The starting design is an antibody Fv directed at a SPOR domain-containing protein from Betaproteobacteria, and it has no reliably predicted position on that target. None of these binders has been made or assayed, so all structures and effects on binding are predictions.

Starting design: VH: QVQLVESGGGLVKPGGSLRLSCAASGFNFKIYYMTWIRQAPGQGLEWVSYIELLNDYTYYADSVKGRFTISRDNAKNSLFLQMNSLRVEDTAVYYCARIFPFGGLDVWGQGTTVTVSS VL: DIQMTQSPSSLSASVGDRVTITCRASQSIKNYLNWYQQKPGKAPKLLIYAASRLQSGVPSRFSGSGSGTDFTLTISSLQPEDFATYYCQQDIKWYSGTFGQGTRLEIK

Target sequence: MAPPAPAPESREAEAGAKGLESRFSAGLALLEATSGPRYVVQLMMTDARDPAYIQAYLAEATRTLRPEDLFLYPSGSGDSPKVGVLYGAFQTRKEATEAMAALPANLRQFRPYVRAVESVRNDLRRRTPA

Backbone model:
Amino acid sequence: MAPPAPAPESREAEAGAKGLESRFSAGLALLEATSGPRYVVQLMMTDARDPAYIQAYLAEATRTLRPEDLFLYPSGSGDSPKVGVLYGAFQTRKEATEAMAALPANLRQFRPYVRAVESVRNDLRRRTPA
Amino acid sequence: QVQLVESGGGLVKPGGSLRLSCAASGFNFKIYYMTWIRQAPGQGLEWVSYIELLNDYTYYADSVKGRFTISRDNAKNSLFLQMNSLRVEDTAVYYCARIFPFGGLDVWGQGTTVTVSS
Amino acid sequence: DIQMTQSPSSLSASVGDRVTITCRASQSIKNYLNWYQQKPGKAPKLLIYAASRLQSGVPSRFSGSGSGTDFTLTISSLQPEDFATYYCQQDIKWYSGTFGQGTRLEIK
Repeated sequence: MAPPAPAPESREAEAGAKGLESRFSAGLALLEATSGPRYVVQLMMTDARDPAYIQAYLAEATRTLRPEDLFLYPSGSGDSPKVGVLYGAFQTRKEATEAMAALPANLRQFRPYVRAVESVRNDLRRRTPA
Repeated sequence: QVQLVESGGGLVKPGGSLRLSCAASGFNFKIYYMTWIRQAPGQGLEWVSYIELLNDYTYYADSVKGRFTISRDNAKNSLFLQMNSLRVEDTAVYYCARIFPFGGLDVWGQGTTVTVSS
Repeated sequence: DIQMTQSPSSLSASVGDRVTITCRASQSIKNYLNWYQQKPGKAPKLLIYAASRLQSGVPSRFSGSGSGTDFTLTISSLQPEDFATYYCQQDIKWYSGTFGQGTRLEIK
């Protein structure tokens, strides 16, 4: 199922770039926390160079999911920059699995999967020397 | 508030060296790709160097390769440009800027002036 | 290197005018084109990214259009504070992004 055409931005995503930056800041705060949730659902990973697609994806996702439960994080390199979209913050793998199973069909199209927060965090660490 | 502040510019003779610093505040520096842009007097903007999240992932304009080294210290929210073997044509205001993940340089410092002359 | 050519190099216009500045790439850069405003003695400010996306805090009188090789920045009703030099920049890769030579906009 193709993503919908770009929609008017939500109050969360005011004026484009600021809304996206808010979701990046939230995502990296989640990933850098020393305590807190242990699991997330990876909804999708896509090219960072198409912000309209990411904005449309988030607008569609927030029709059913709370905006504060959606997170962005950077991945890839300057030749092929990527953005990952995470959903939720769960204490147990079981909670994350149940949340993933409850996703509406349009959000399952990229074959979401459960990840440990530490696994996503390690992706960031490999890009930044310890 | 989001801010970048450059320092370390000055007057130097051809063949000399300078080290520029860029202090970041008000945002999570370690998640942003960073770049240096320069502007010679009365001229346009020229890309100089780019760094990803790791110091091993750096890129340079041909005009500065082998002479300039970009680096970052994520613990200190700082970006650096080591400039060696400086030439008169390196005279410029040097800006550090952060790269918005979807494109564009959304935050710039105010610049630091490097003057290379005999 | 991808060459970016702006037109015109300079122009004068009156408050209230519609102003159009163009930028041409030497090869396709899709929509990876940014516009910046720079006032004397100041750092550049991002106006438009991805050819047409308005940066947060930028007045809606600014708009961008184009794809491929030909791009346009439009100011729909020029204001006194819009006196500045405008630059386009390609960023099809985040490194080696080349800038146009600039367009100096003067208010009559």

Binder residues carry H: for the heavy chain or L: for the light chain, and target residues have no prefix. Numbering runs sequentially along each chain and follows no antibody scheme. Each candidate makes one replacement in the running best, initially the starting design, and is compared with it.

L:Y32R, in CDR-L1, is computed to be unfavorable and is dropped. It exchanges an aromatic ring for a long, positively charged side chain. Neither version has a dependable placement on the target, so contacts cannot explain the result.

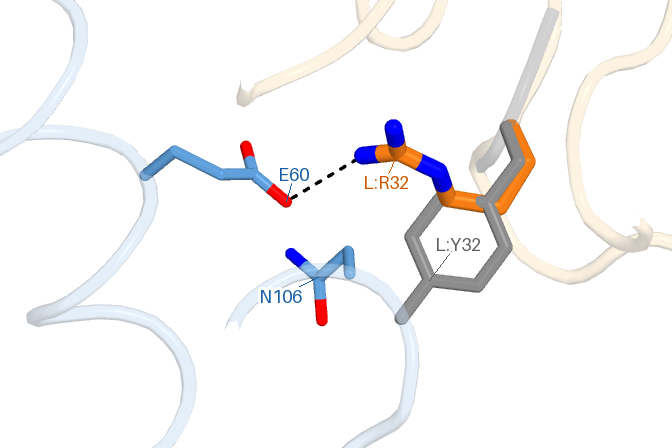
L:Y32R with the old binder laid onto the new pose, showing the old side chain in gray, the new one in orange and target E60 and N106 in blue. These views use one predicted model apiece and draw its polar contacts as dashes; the description keeps to bonds found in a majority of the models.

With H:F102M, in CDR-H3, computed binding goes down, and phenylalanine stays. Methionine is also hydrophobic, but it is flexible and has no flat ring. Shape may therefore matter here, although the docking is uncertain with either residue.

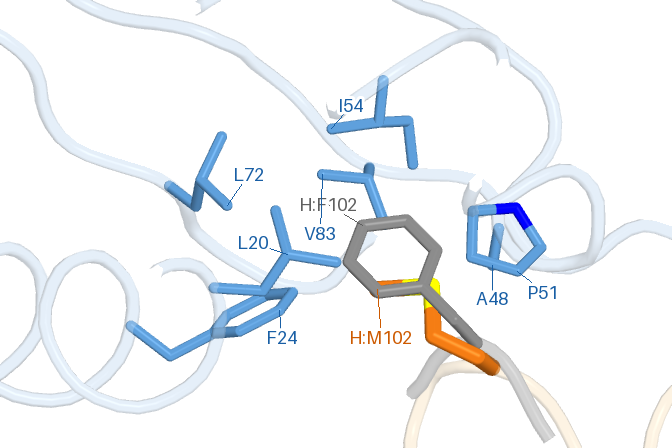
H:F102M with target L20, F24, A48, P51, I54, L72 and V83.

H:F100E, in the same loop, is predicted to be deleterious and is not kept. Glutamate puts a negative charge, which is costly to bury, in place of a nonpolar ring. The complex is unresolved before and after, leaving that explanation tentative.

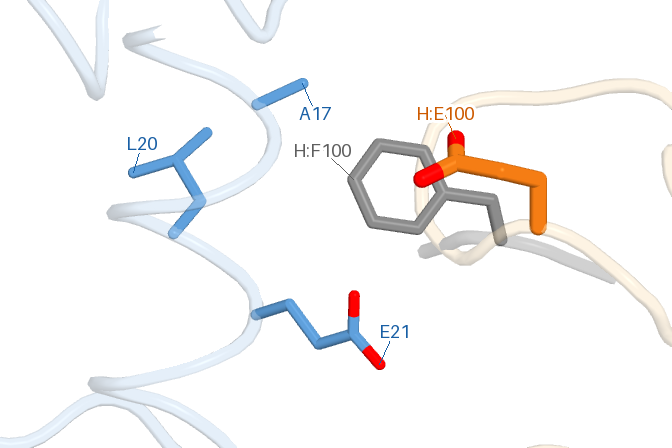
H:F100E with target A17, L20 and E21.

The CDR-L3 replacement L:Y95F is predicted to diminish binding, so tyrosine is retained. Only the hydroxyl is removed, which suggests a use for that polar group. Neither model is reliable enough to identify a partner for it.

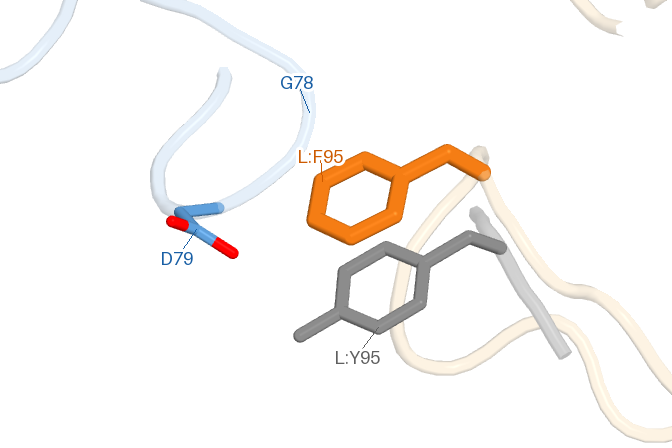
L:Y95F with target G78 and D79.

H:L53A, in CDR-H2, is predicted to be neutral, and the running best is unchanged. Trimming leucine to a methyl group leaves the placement as doubtful as before. A tie in this setting says little about what the side chain could do in a well-defined interface.

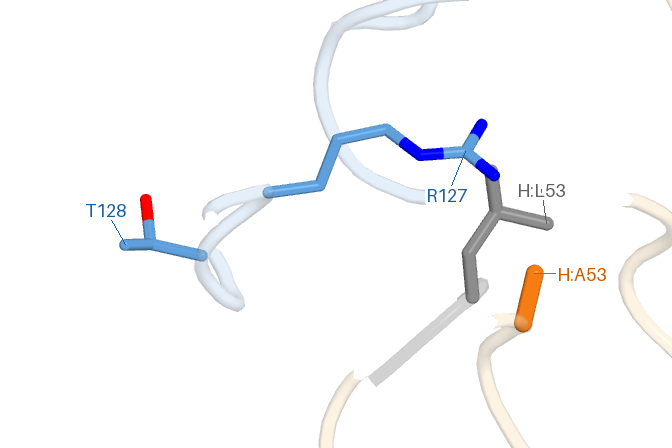
H:L53A with target R127 and T128.

H:F102K is computed to be unfavorable and is set aside. Lysine offers a flexible hydrocarbon stem with a charged tip, and there are no trustworthy contacts to compare. Since uncharged methionine also loses to phenylalanine, the missing ring is a plausible common cause.

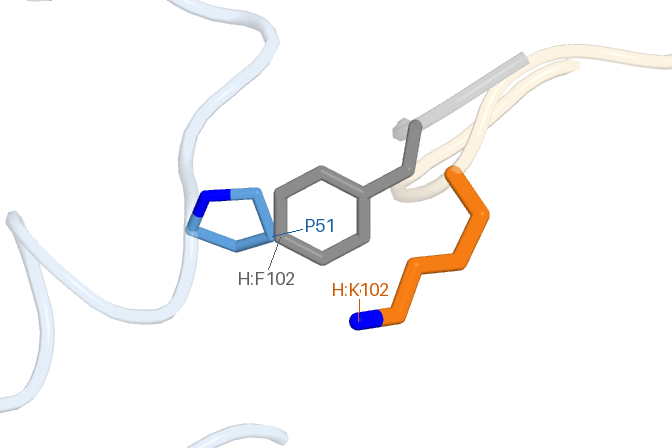
H:F102K with target P51, the old binder laid onto the new pose.

Computed binding goes down with L:L54H, in CDR-L2, and leucine remains. Histidine brings a more polar ring to an aliphatic position. With both versions poorly placed, an effect on the loop cannot be separated from an effect at the interface.

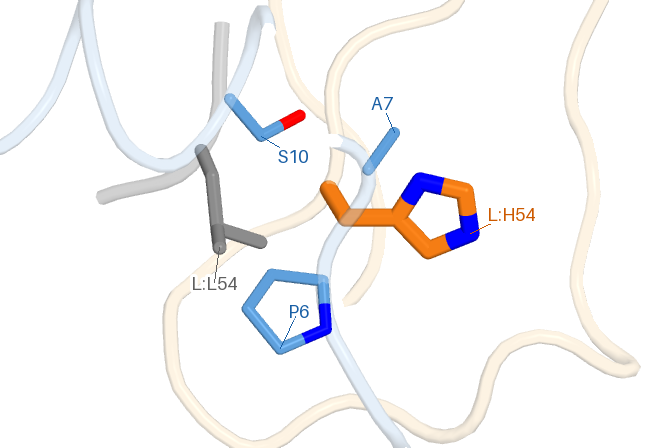
L:L54H with target P6, A7 and S10.

L:W94G, in CDR-L3, is predicted to be deleterious, so the starting design is still the running best. Glycine removes the entire side chain and loosens the backbone. Either change could be costly, but neither version docks clearly enough to tell.

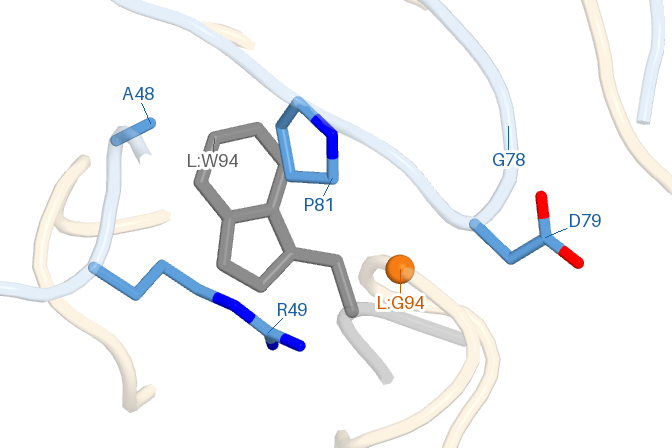
L:W94G with target A48, R49, G78, D79 and P81.

H:N28Y, in CDR-H1, is predicted to boost binding, and this candidate becomes the running best. The asparagine version has no settled position, whereas the tyrosine rests against target S25 and L28. Its broad ring probably covers the helical surface around that leucine better than a small polar amide can. Because the earlier contacts are unknown, the gain could also come partly from removing asparagine.

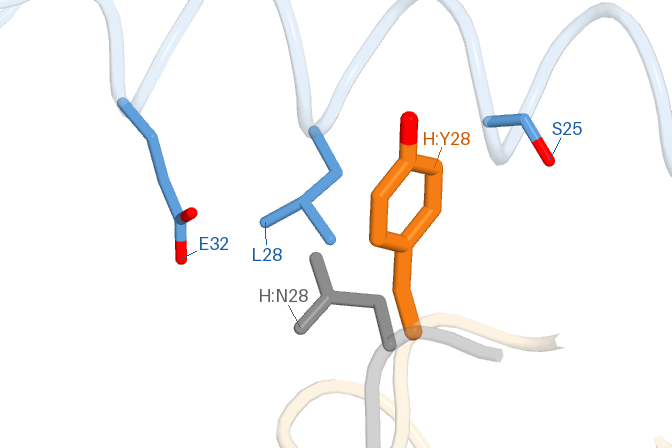
H:N28Y with target S25, L28 and E32.

With L:R53F, in CDR-L2, computed binding goes up sharply, and the replacement is carried forward alongside H:N28Y. The arginine forms a salt bridge with target E9. Phenylalanine gives that up and lies against P51 and A52, whose small nonpolar side chains offer a good surface for a ring.

The binder also shifts on the target. H:Y28 gains contact with E32 and leaves S25, H:I31 meets L124, and H:Y32 meets target L28, while H:K30 loses its packing against target L28 and E32. The large gain therefore seems to reflect both a better local match and a reseating of CDR-H1.

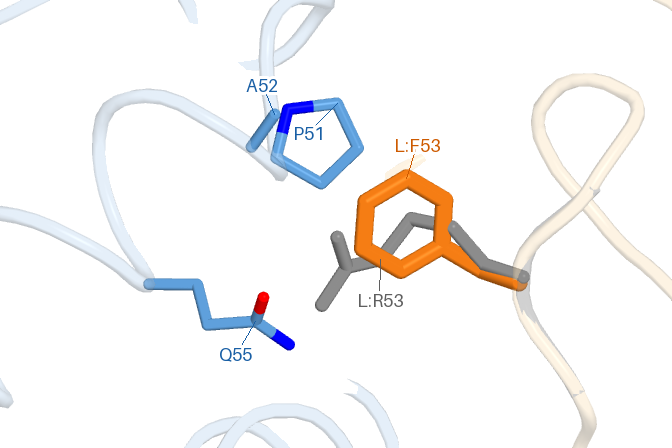
L:R53F with target P51, A52 and Q55, the old binder laid onto the new pose.

H:Y28K is predicted to diminish binding and is discarded. In the running best, the tyrosine touches target L28, L31 and E32. Lysine keeps only the contact with E32, and no salt bridge appears despite their opposite charges. A likely reading is that a charged group is poorly suited to the neighborhood of these leucines.

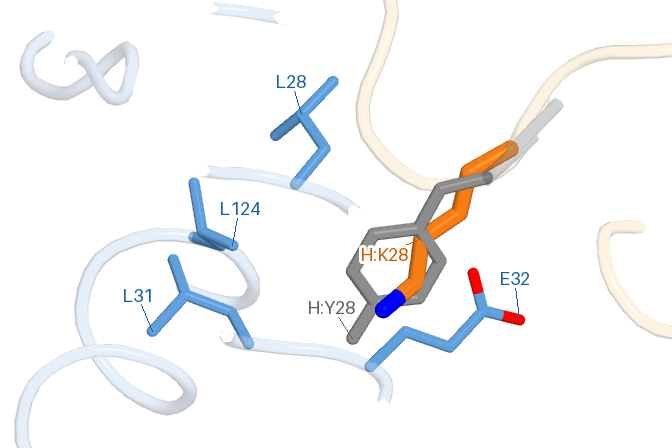
H:Y28K with target L28, L31, E32 and L124.

H:Y33R, in CDR-H1, is computed to be strongly unfavorable, and tyrosine stays. The tyrosine hydrogen-bonds to the backbone of target G76 and lies against S77 and G78. Arginine preserves the hydrogen bond but loses the packing. Elsewhere, H:E52 picks up contact with S77, and L:W94 loses contact with R49. The hydrogen bond alone appears insufficient, perhaps because a flat ring fits the exposed backbone of this glycine-rich loop better than a flexible, charged chain does.

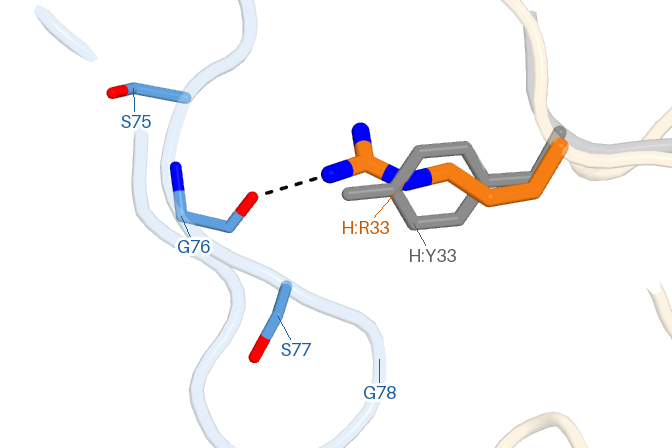
H:Y33R with target S75, G76, S77 and G78.

L:W94Y is predicted to be beneficial and joins the running best. Tryptophan sits against target R49 and P81, and tyrosine keeps both contacts while adding G78. Given the earlier loss with glycine, the position seems to favor an aromatic side chain, with the smaller ring fitting the target loop more closely.

The heavy chain adjusts as well. The backbone of H:I31 gains a hydrogen bond to R127, and H:Y33 now touches R127 and hydrogen-bonds to its backbone. In exchange, R127 loses its salt bridge with H:E52 and its contact with H:Y57, and H:P101 leaves P74. Some of the benefit may come from this rearrangement.

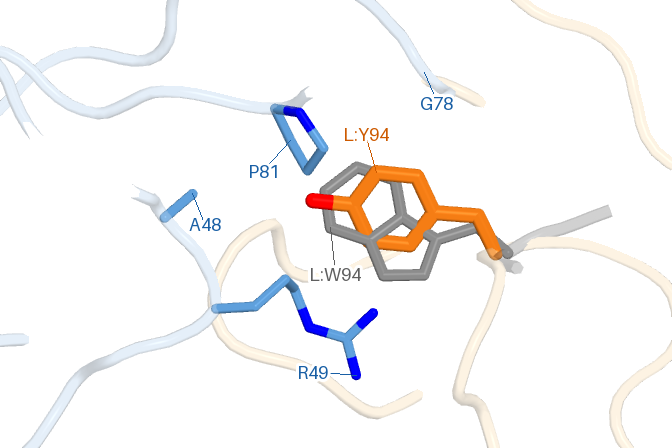
L:W94Y with target A48, R49, G78 and P81.

Computed binding is essentially unchanged by H:Y28A, so the running best keeps its tyrosine. At this stage the ring contacts only target E32, and alanine does the same. A large side chain thus appears unnecessary in the current pose. The poorer results with asparagine and lysine may reflect their polarity, though those comparisons involve different backgrounds.

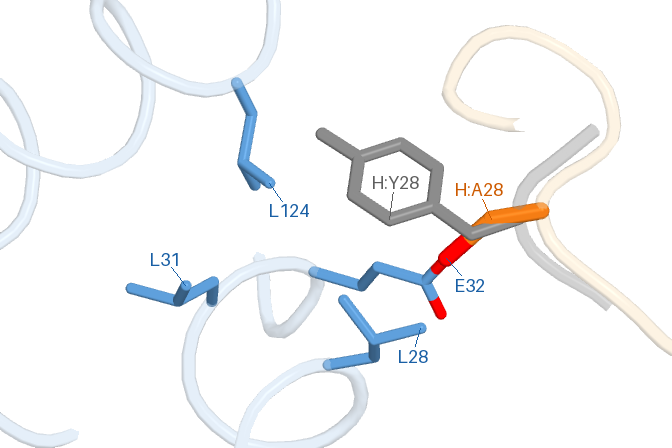
H:Y28A with target L28, L31, E32 and L124.

H:Y33T is predicted to be highly deleterious and is rejected. The tyrosine nestles against target S77, G78 and R127 and hydrogen-bonds to the backbones of G78 and R127. With threonine, the binder can no longer be placed reliably. Threonine also has a hydroxyl, but it is presumably too short to link the two target loops, and like arginine it lacks the aromatic ring.

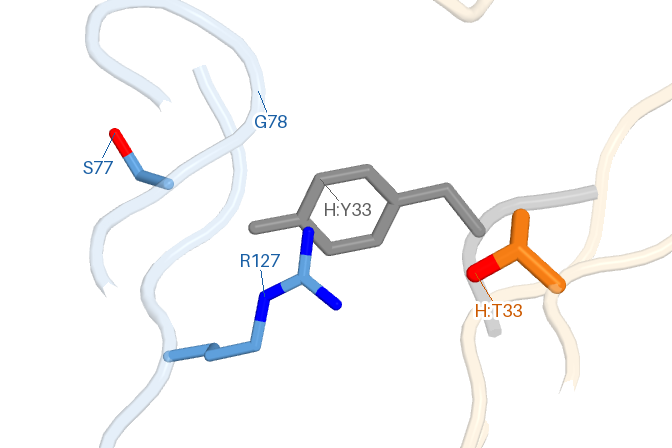
H:Y33T with target S77, G78 and R127.

The best design overall carries H:N28Y, L:R53F and L:W94Y. Its predicted binding is far better than that of the starting design, and its interface is modelled with confidence.

Final design: VH: QVQLVESGGGLVKPGGSLRLSCAASGFYFKIYYMTWIRQAPGQGLEWVSYIELLNDYTYYADSVKGRFTISRDNAKNSLFLQMNSLRVEDTAVYYCARIFPFGGLDVWGQGTTVTVSS VL: DIQMTQSPSSLSASVGDRVTITCRASQSIKNYLNWYQQKPGKAPKLLIYAASFLQSGVPSRFSGSGSGTDFTLTISSLQPEDFATYYCQQDIKYYSGTFGQGTRLEIK

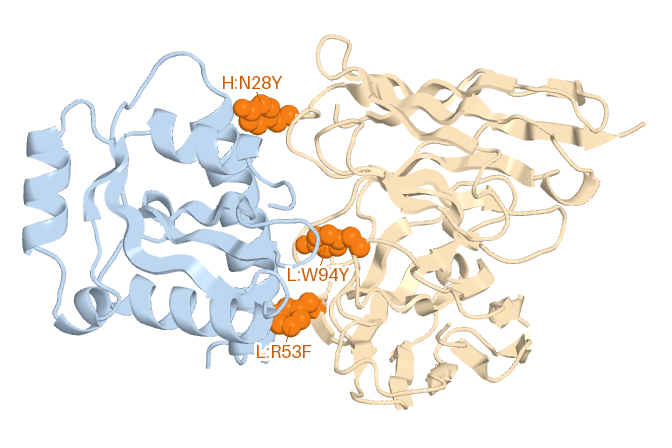
The whole final complex, with the target in pale blue, the binder in pale orange and the side chains from H:N28Y, L:R53F and L:W94Y as orange spheres.

The predictions favor a binder that covers the target's nonpolar helical surface with aromatic rings. In the final model, H:F102 sits among L20, F24, P51, I54 and V83, H:F100 lies against E21 and F24, and H:P101 also touches F24. In hindsight, this setting may explain the losses with methionine or lysine at H:102 and glutamate at H:100. L:F53 extends the cover over L20, P51, A52 and Q55, and is much preferred to arginine despite the salt bridge given up.

At the target's loops, the predictions favor tyrosines, which can both pack and hydrogen-bond. H:Y33 links S77 and G78 to R127, and both alternatives tried there are very costly. L:Y94 fits against R49, G78 and P81. L:Y95 hydrogen-bonds to D79, a plausible reason to keep its hydroxyl. Charges find partners in this region too, with salt bridges from L:D91 to R49 and from L:K93 to D79, although no candidate tests them.

There is more latitude at H:28, where alanine does as well as tyrosine, and possibly at H:53, where alanine is tried only before the pose settles. Elsewhere, the predictions favor phenylalanine at H:100, H:102 and L:53 and tyrosine at H:33, L:32, L:94 and L:95, and they argue against trading those rings for charged, flexible or much smaller residues.